# Mutating a nanobody against a response regulator receiver domain

The target was a response regulator receiver domain-containing protein from Alphaproteobacteria.

Target sequence: MTDQPLITIVDDDAGIRSSLDGLVRSLGYRVALFDSAEGFLESQAASECDCVVSDVQMPGGMTGIELISALKATGRTVPIILISAFTGQDARAEAQKAGAYCALRKPFDGEDLVTCIERALTD

Starting nanobody, numbered sequentially along the chain: EVQLVESGGGLVQPGRSLTLSCAASGFLDSFMFIGWYRQAPGKQRELVAAIVHGKPVYADSVKGRFTISRDNAKNSIYLQMNSLRPEDTALYYCAAIERSDLDPIYWGQGTQVTVSS

Modelled complex:
């Protein structure tokens, strides 16, 4: 009866969403895709997902760091992985301070994302 | 330094309406997120509706039935709840998150909404 884990991908770049969709599905997980944090928060996936992979900067809308705060307010302990074009070492510390499970710098190896997801789902 | 006070809860029959109000004692325009969460007994707190960077967001379970609005002159937000169902029974909290640096979430004390015959 238990379904495979549901991984949510939030990124305004369609190419990145498509690439991550393929990668994560190849691991045997279910995937839900969103081009904005707001769309994700409105969806049923916000209450059902097992892990979130989100870009930090999504122009015109909620950032991935702000998304962490909105989800933390629900009291759920959903692991959130942030991806970003970090420009300094403080960016990783800021992501961890905000509550991110992992932070990955663009460009990143797909294997690094897989490692983050699999650890997030077993912890 | 910021206080949020909810009002408007009560006991209503299914299918009826209520309006919740949240009055803020601080600077409402400094919040990137302000809105409503609810918690039913034995359940996790969940997002109901919020205004995020000026745009409304609604949980799927309330979309089309609830409307959030803001009145900056009264430093208040409102939740219009139509077509209420027993499943909407919960303690409703106003919450605000400042835009600067990951500050803590500000909470009101909550206002009870009970939908029952």
């Amino acid at each position: 009866m238990t379904d495979q884990p549901l991984i949510t991908i939030v990124d305004d770049d369609a190419g990145i969403r498509s690439s991550l969709d393929g990668l994560v599905r190849s691991l045997g997980y279910r995937v839900a895709l969103f081009d904005s944090a707001e769309g994700f928060l409105e969806s049923q996936a916000a209450s059902e997902c097992d892990c979130v992979v989100s870009d930090v900067q999504m122009p015109g809308g909620m950032t991935g760091i702000e998304l962490i705060s909105a989800l933390k307010a629900t009291g759920r302990t959903v692991p959130i992985i942030l991806i970003s074009a970090f420009t300094g070492q403080d960016a990783r510390a800021e992501a961890q301070k905000a509550g991110a499970y992992c932070a990955l710098r663009k460009p990143f190896d797909g294997e690094d994302l897989v490692t983050c997801i699999e650890r997030a789902l077993t912890d | 330094e910021v206080q949020l006070v909810e009002s408007g809860g009560g006991l209503v029959q299914p299918g009826r309406s209520l309006t919740l109000s949240c009055a803020a004692s601080g600077f409402l325009d400094s919040f990137m997120f302000i809105g409503w969460y609810r918690q039913a007994p034995g359940k996790q707190r969940e997002l109901v509706a919020a205004i995020v960077h000026g745009k409304p967001v609604y949980a799927d379970s309330v979309k089309g039935r609830f409307t959030i609005s803001r009145d900056n002159a009264k430093n208040s937000i409102y939740l219009q709840m139509n077509s209420l169902r027993p499943e909407d029974t919960a303690l409703y909290y106003c919450a605000a998150i400042e835009r600067s640096d990951l500050d803590p979430i500000y909470w009101g004390q909550g206002t009870q909404v009970t939908v029952s015959s």

All structures and binding effects described here were predicted by computation, and none was measured in a laboratory.

## Trial 1: M32F+H53N

Both mutated binder residues met the target's helical Glu66: Met32 in CDR1 packed against it, and His53 in CDR2 hydrogen-bonded to it. Computed binding stayed about level, and the starting nanobody remained the working design.

Phe32 kept the packing and also reached target Met62, whereas Asn53 only grazed target Gly61 and Glu66. Binder Leu102 left target Lys97, gaining contact with target Glu66 and a backbone hydrogen bond to Ser69. Gains and losses may have cancelled, or each may have mattered little.

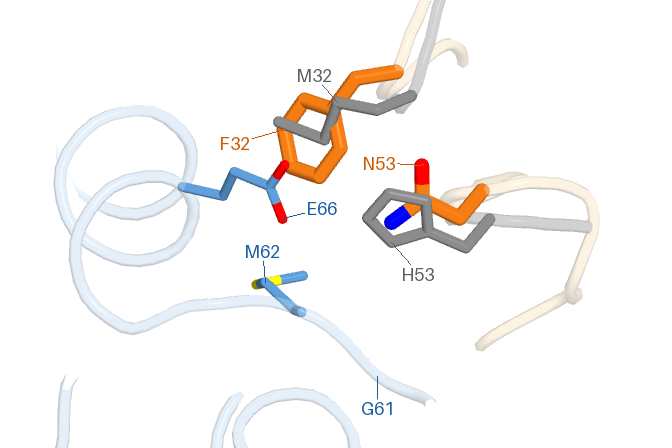
M32F and H53N near target Gly61, Met62 and Glu66, with old side chains in gray, new ones in orange and target residues in blue. Throughout, dashed lines are the polar contacts of just the one model drawn; a bond that most other predictions lack is treated as absent in the text.

## Trial 2: K55T+Y58H

In CDR2, Lys55 had brushed target Gly60, and Tyr58 had made only marginal contact with target Glu42. The variant far outperformed the starting nanobody in silico and became the working design.

Thr55 had no lasting partner, but the backbone of His58 hydrogen-bonded to target Glu42. Framework Leu47 settled against target Leu41, and binder Leu102 again traded target Lys97 for Glu66 and Ser69. The smaller histidine may have let this edge of the nanobody sit closer to the helix, although neither mutation was tested alone.

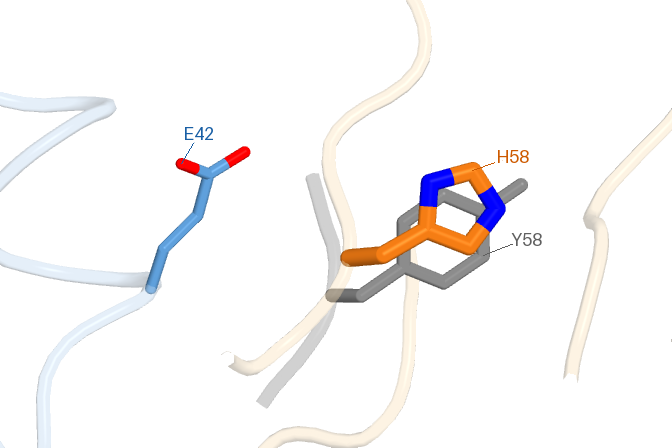
Y58H beside target Glu42.

## Trial 3: V57N+L102S

Val57 in CDR2 rested against target Glu38 and Glu42. Leu102 in CDR3 lay against target Ile65 and Glu66, with its backbone bonded to Ser69. Replacing both was predicted to be very harmful, and the pair was dropped.

No reliable binding mode emerged. Both mutations put polar groups where hydrocarbon had packed, which probably weakened the fit against one or both helices.

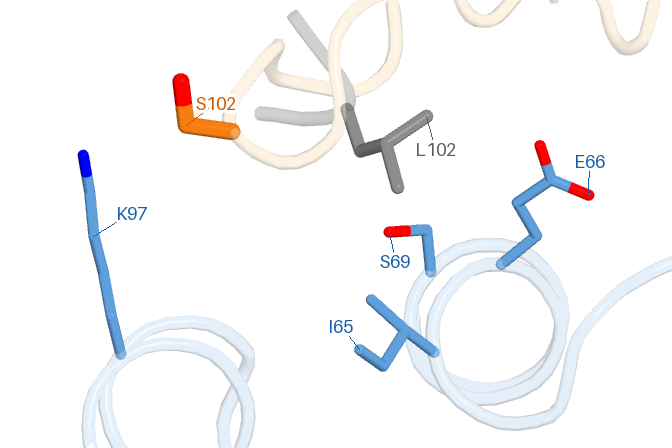
L102S laid onto the working design's pose, with target Ile65, Glu66, Ser69 and Lys97.

## Trial 4: M32H+V57K

Each of these binder positions touched glutamate on the target, Met32 at Glu66 and Val57 at Glu38 and Glu42. Computed binding went down steeply, so the working design stood.

The variant could not be placed with confidence. Lysine might seem a natural partner for two glutamates, but glutamate also has methylene groups against which a compact nonpolar residue can pack. Such packing may have been worth more than the added charge, though His32 could share the blame.

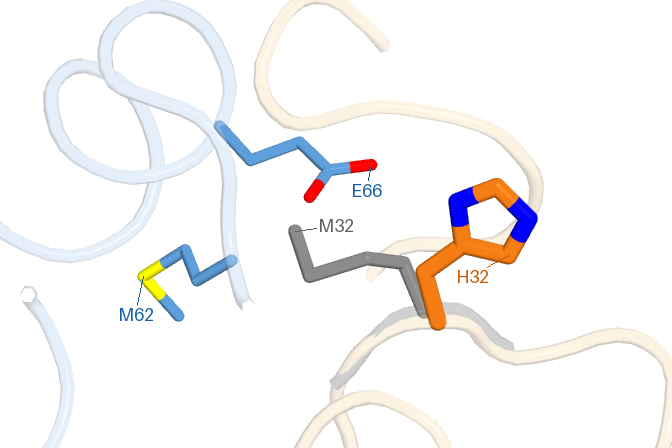
M32H superimposed on the working design's pose, near target Met62 and Glu66.

## Trial 5: H53M+V57Y

Within CDR2, His53 both hydrogen-bonded to and leaned on target Glu66, while Val57 contacted target Glu38 and Glu42. The double mutant underperformed badly in silico and was set aside.

Its position on the target was uncertain. Methionine cannot donate the hydrogen bond that histidine can, and tyrosine may have been too bulky for the space valine occupied.

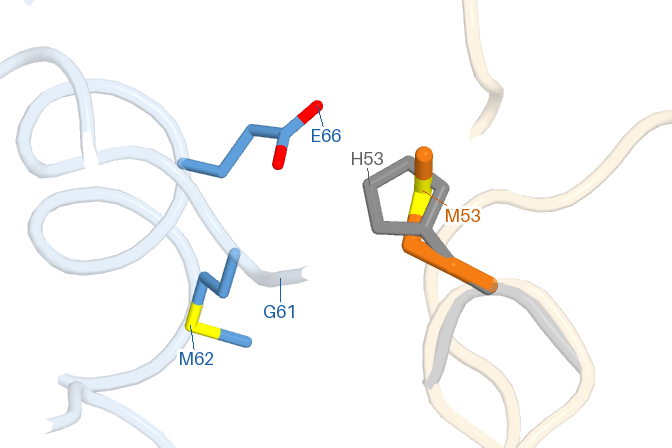
H53M overlaid on the working design's pose, with target Gly61, Met62 and Glu66.

## Trial 6: E98L+R99K

Neither Glu98 nor Arg99, both in the binder's CDR3, had a persistent contact with the target. Computed binding went up, and both mutations entered the working design.

Leu98 and Lys99 likewise had no steady partners, so the contacts did not explain the gain. An effect on the loop's shape was possible, as was a benefit from removing a negative charge when facing an acidic site.

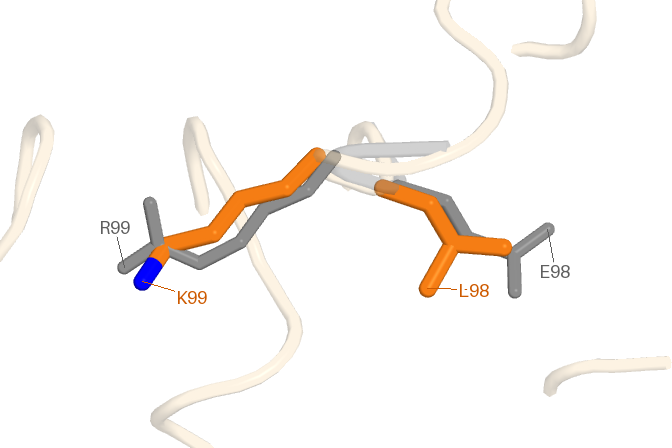
E98L and R99K, with no target residue near enough to be drawn.

## Trial 7: I97T+I105A

Two CDR3 isoleucines lay along a target helix, Ile97 against its Ser69 and Ile105 against its Lys72 and Ala73. Shrinking both was predicted to be severely harmful, and the isoleucines were retained.

The modelling gave no trustworthy complex. Threonine keeps isoleucine's branching but is shorter and more polar, and alanine leaves only a methyl group. Together they probably removed much of the surface that CDR3 pressed against the helix.

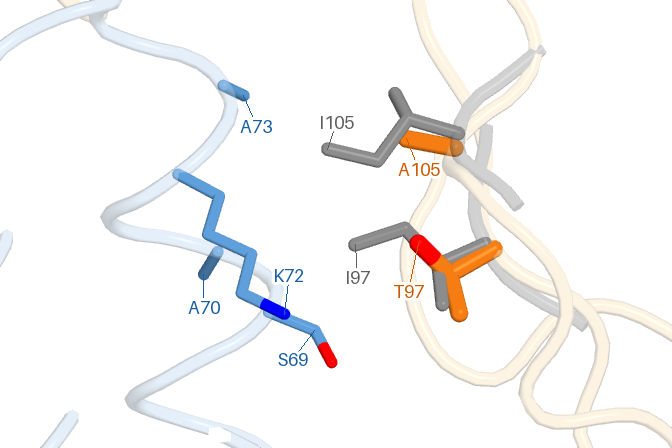
I97T and I105A laid onto the working design's pose, with target Ser69, Ala70, Lys72 and Ala73.

## Trial 8: V57K

Here lysine alone replaced binder Val57, the neighbour of target Glu38 and Glu42. Computed binding dropped sharply, and valine stayed.

No dependable pose was found. This mutation was thus sufficient for a loss like that of trial 4, without His32. Nearby negative charges apparently could not compensate for exchanging a short, branched side chain for a long, flexible one that is costly to strip of water.

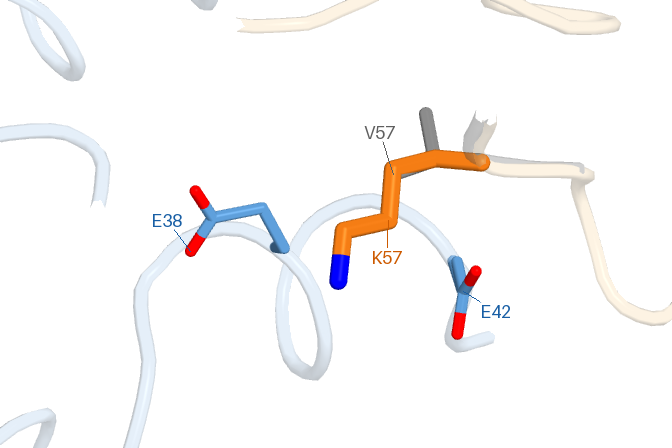
V57K superimposed on the working design's pose, beside target Glu38 and Glu42.

## Trial 9: M32L

Binder Met32, which lay against target Glu66, became leucine, another nonpolar residue of similar size. The variant underperformed by a wide margin in silico and was not kept.

Leu32 still touched target Glu66, and binder His53 even added a contact with target Met62, so the contacts offered no clear explanation. Leucine's branched end may have fitted less comfortably than a flexible methionine or the flat phenylalanine ring of trial 1.

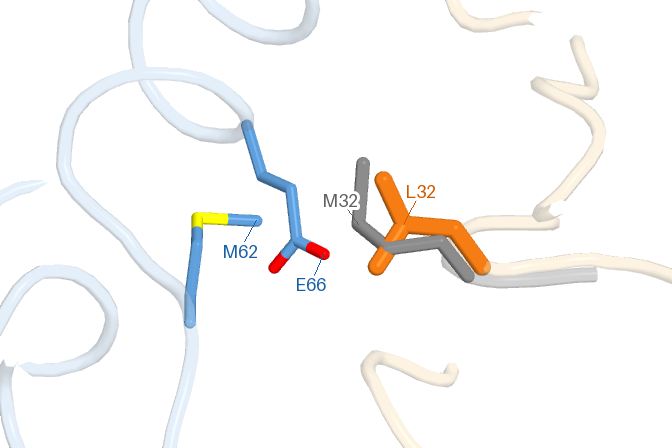
M32L with target Met62 and Glu66.

## Trial 10: F33V+I105A

Phe33 in CDR1 sat against target Ala70, and Ile105 in CDR3 covered target Lys72 and Ala73. This pair was predicted to be highly harmful, leaving the working design unchanged.

The bound arrangement could not be resolved. I105A had now appeared in two large losses, suggesting that this position needed bulk to reach the helix, but each time a second mutation could have been responsible.

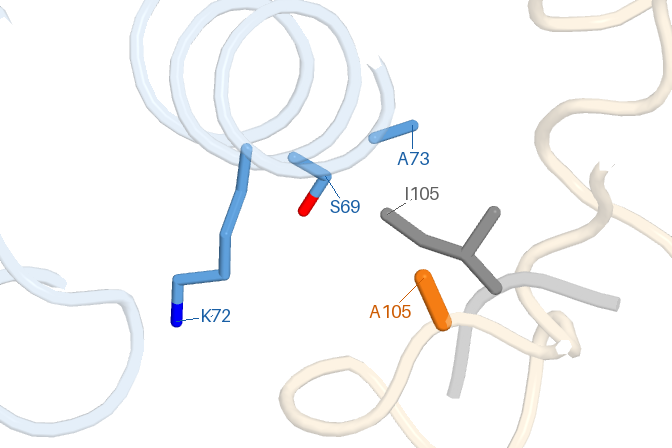
I105A near target Ser69, Lys72 and Ala73.

## Trial 11: H58Y+I97T

Binder His58, whose backbone bonded to target Glu42, returned to tyrosine, while Ile97, which touched target Ser69, became threonine. Computed binding fell a long way, and neither mutation was carried forward.

No convincing pose remained. The starting nanobody had formed an interface with Tyr58, which cast suspicion on the shorter, polar Thr97, although undoing part of trial 2 may also have been costly.

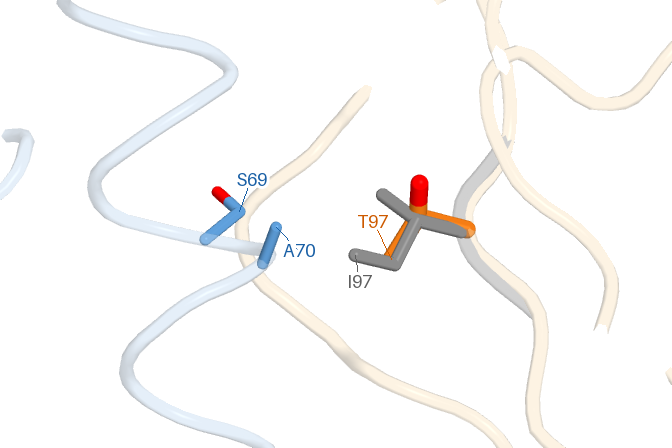
I97T overlaid on the working design's pose, with target Ser69 and Ala70.

## Trial 12: F33L

Leucine replaced the CDR1 residue Phe33, whose packing partner was target Ala70. The mutation was predicted to be helpful and joined the working design.

Leu33 only skimmed target Met62 and Ala70, so added contact did not account for the gain. Perhaps the aromatic ring had crowded the interface, and leucine eased this while remaining nonpolar and fairly large.

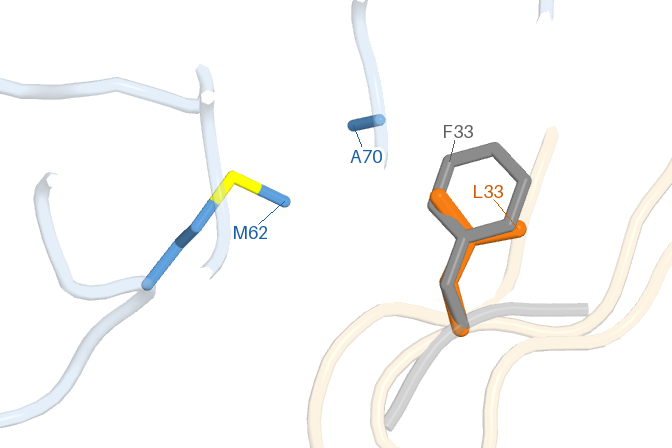
F33L beside target Met62 and Ala70.

## Trial 13: M32K+L102Y

Binder Met32 and Leu102 both touched target Glu66, and Leu102 also met target Ile65 and bonded through its backbone to Ser69. In silico, the variant greatly underperformed the working design and was discarded.

Its contacts could not be assigned reliably. Once again, lysine beside a glutamate brought no evident rescue. Its charge may have been poorly accommodated, or tyrosine may have overfilled the leucine site.

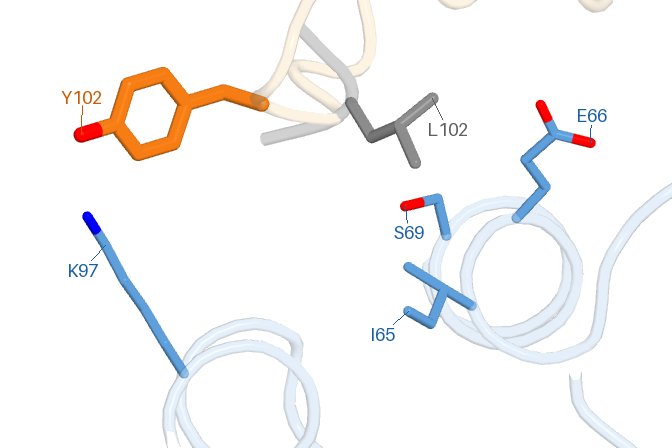
L102Y laid onto the working design's pose, with target Ile65, Glu66, Ser69 and Lys97.

## Trial 14: L33E+L102F

Binder Leu33 lightly touched target Met62 and Ala70, while Leu102 engaged target Ile65, Glu66 and Ser69. Computed binding went down heavily, so both leucines stayed.

The prediction settled on no clear complex. Glu33 would have brought a negative charge close to nonpolar residues on an already acidic surface, and the rigid ring of Phe102 may not have matched the space that leucine filled.

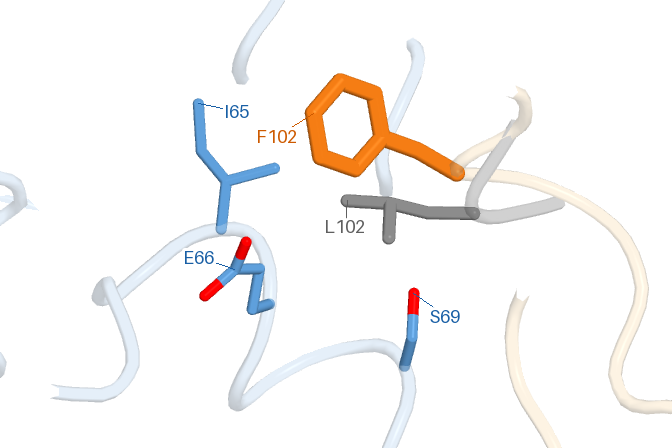
L102F superimposed on the working design's pose, near target Ile65, Glu66 and Ser69.

## Trial 15: H53N

Binder His53, which packed against target Glu66 and hydrogen-bonded to it, was changed to asparagine by itself. The mutation was predicted to be harmless, but with no clear gain the working design kept histidine.

Asn53 preserved the hydrogen bond and lost the packing. Its amide could apparently stand in for histidine as a donor, suggesting that the ring itself contributed little.

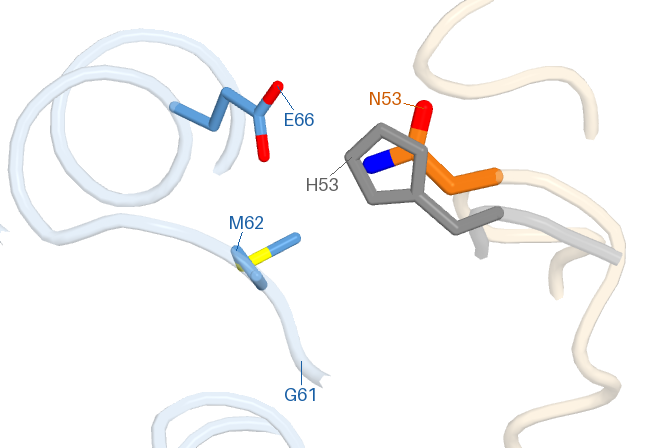
H53N with target Gly61, Met62 and Glu66.

## Trial 16: I97S+L102F

These CDR3 residues converged on target Ser69, Ile97 by packing and Leu102 through its backbone, with the leucine also resting on target Ile65 and Glu66. The combination was predicted to be strongly harmful and was rejected.

No pose was credible enough to inspect. Serine probably offered too little nonpolar surface, and phenylalanine may have offered the wrong shape. Both ideas agreed with earlier trials, but neither effect was isolated.

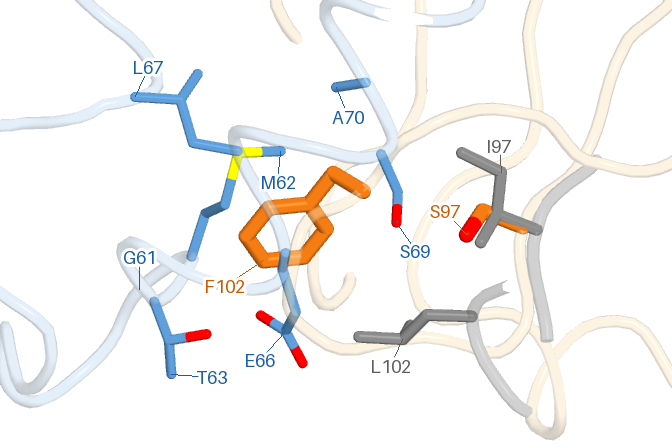
I97S and L102F overlaid on the working design's pose, with target residues including Met62, Glu66, Ser69 and Ala70.

## Trial 17: M32F+P104L

Met32 in CDR1 contacted target Glu66, whereas Pro104 in CDR3 had no stable target contact. The variant underperformed markedly in silico, a large loss that left the working design in place.

Phe32 spread across target Met62, Glu66, Ser69 and Ala70, and the nanobody shifted. Framework Tyr37 moved its hydrogen bond from the backbone of target Ala70 to that of Ala73, while framework Arg45 lost its hold on target Ala73 and Thr74. New contacts from binder Leu47 to target Thr74 and binder His53 to target Glu38 evidently did not compensate. Since Phe32 had been tolerated in trial 1, losing proline's restraint on CDR3 was a plausible cause, though the surrounding sequence had also changed.

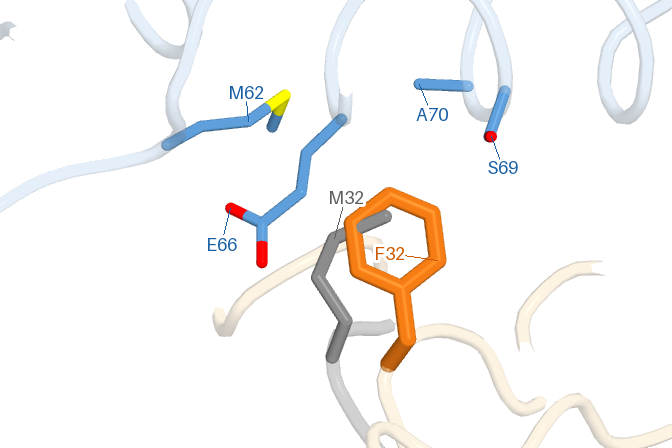
M32F with target Met62, Glu66, Ser69 and Ala70.

## Trial 18: M32T+L102K

Threonine replaced binder Met32 beside target Glu66, and lysine replaced binder Leu102 beside target Ile65, Glu66 and Ser69. Computed binding plunged, and the variant was abandoned.

It had no well-defined placement. Making both side chains more polar probably disrupted packing around target Ile65 and the hydrocarbon portion of Glu66.

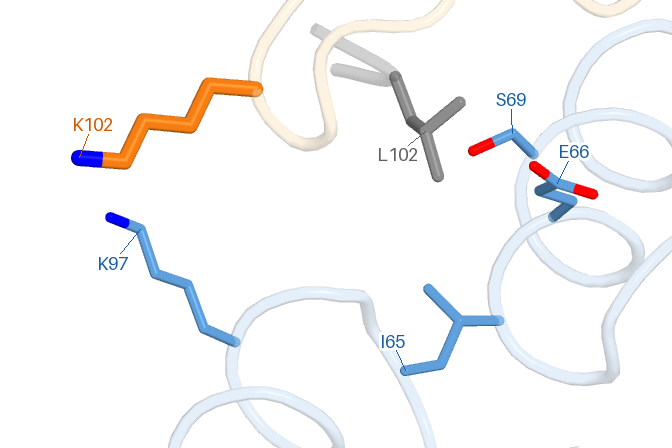
L102K laid onto the working design's pose, with target Ile65, Glu66, Ser69 and Lys97.

## Trial 19: L102I+I105L

Two CDR3 residues were exchanged for their isomers: Leu102, which met target Ile65, Glu66 and Ser69, and Ile105, which met target Lys72 and Ala73. Computed binding went down, though less than with the other replacements at these positions, and the pair was not adopted.

Both new residues kept the same partners, including the backbone hydrogen bond to target Ser69. The loss may therefore have come from finer differences in fit caused by moving a methyl branch.

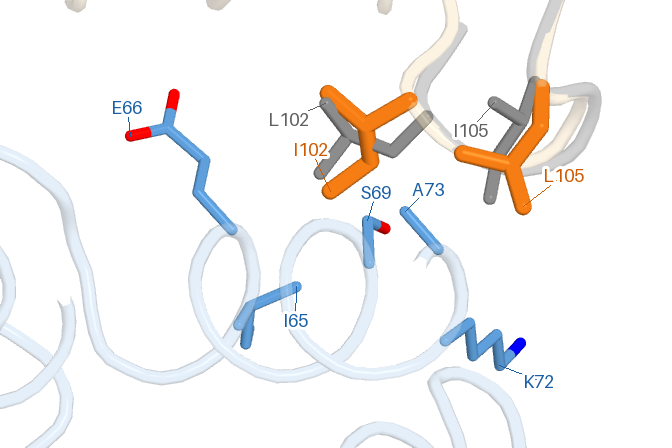
L102I and I105L with target Ile65, Glu66, Ser69, Lys72 and Ala73.

## The final design: F33L+K55T+Y58H+E98L+R99K

The best design was the one from trial 12, which also carried the mutations of trials 2 and 6. It far outperformed the starting nanobody in silico, and its interface was predicted with confidence.

Final sequence: EVQLVESGGGLVQPGRSLTLSCAASGFLDSFMLIGWYRQAPGKQRELVAAIVHGTPVHADSVKGRFTISRDNAKNSIYLQMNSLRPEDTALYYCAAILKSDLDPIYWGQGTQVTVSS

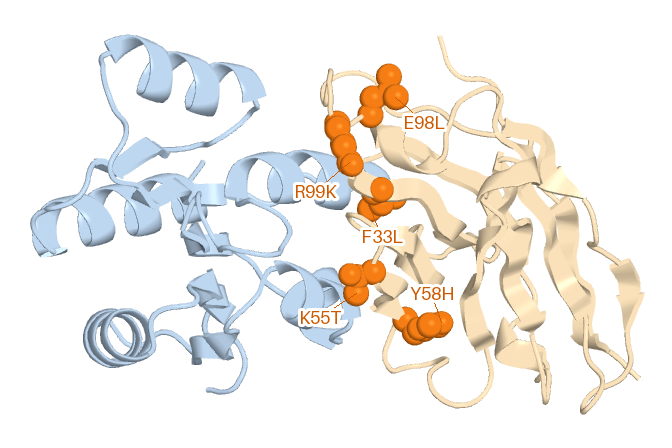
The final complex, with the target in pale blue, the binder in pale orange and the side chains that differ from the start as orange spheres.

## What this target wants from a binder

Along the target helix from Ile65 to Thr74, the predictions favored closely fitted nonpolar binder residues: Met32, Ile97, Leu102 and Ile105. Even leucine was costly at position 32, while the evidence for the other three came from paired mutations. Leucine was preferred to phenylalanine at binder position 33, and either histidine or asparagine at 53 could hydrogen-bond to target Glu66. Framework Tyr37, Gln44, Arg45 and Trp107, which were never varied, held the target's Ala70 to Arg76 region.

Around target Glu38, Leu41 and Glu42, the predictions favored a compact Val57 in the binder, together with the Thr55 and His58 pair. Binder Leu47 and Val52 added packing, and target Glu42 made a backbone hydrogen bond with binder Asp60 and a salt bridge with binder Lys63. Away from the contacts, the binder's Leu98 and Lys99 were favored as a pair.

The predictions argued against replacing a packing residue with lysine merely because a glutamate lay nearby. They also disfavored variants that shortened the CDR3 isoleucines, put polar or aromatic residues at binder position 102, or removed Pro104 alongside M32F. Although the site was rich in glutamate, computed binding appeared to depend more on side-chain shape than on adding opposite charge.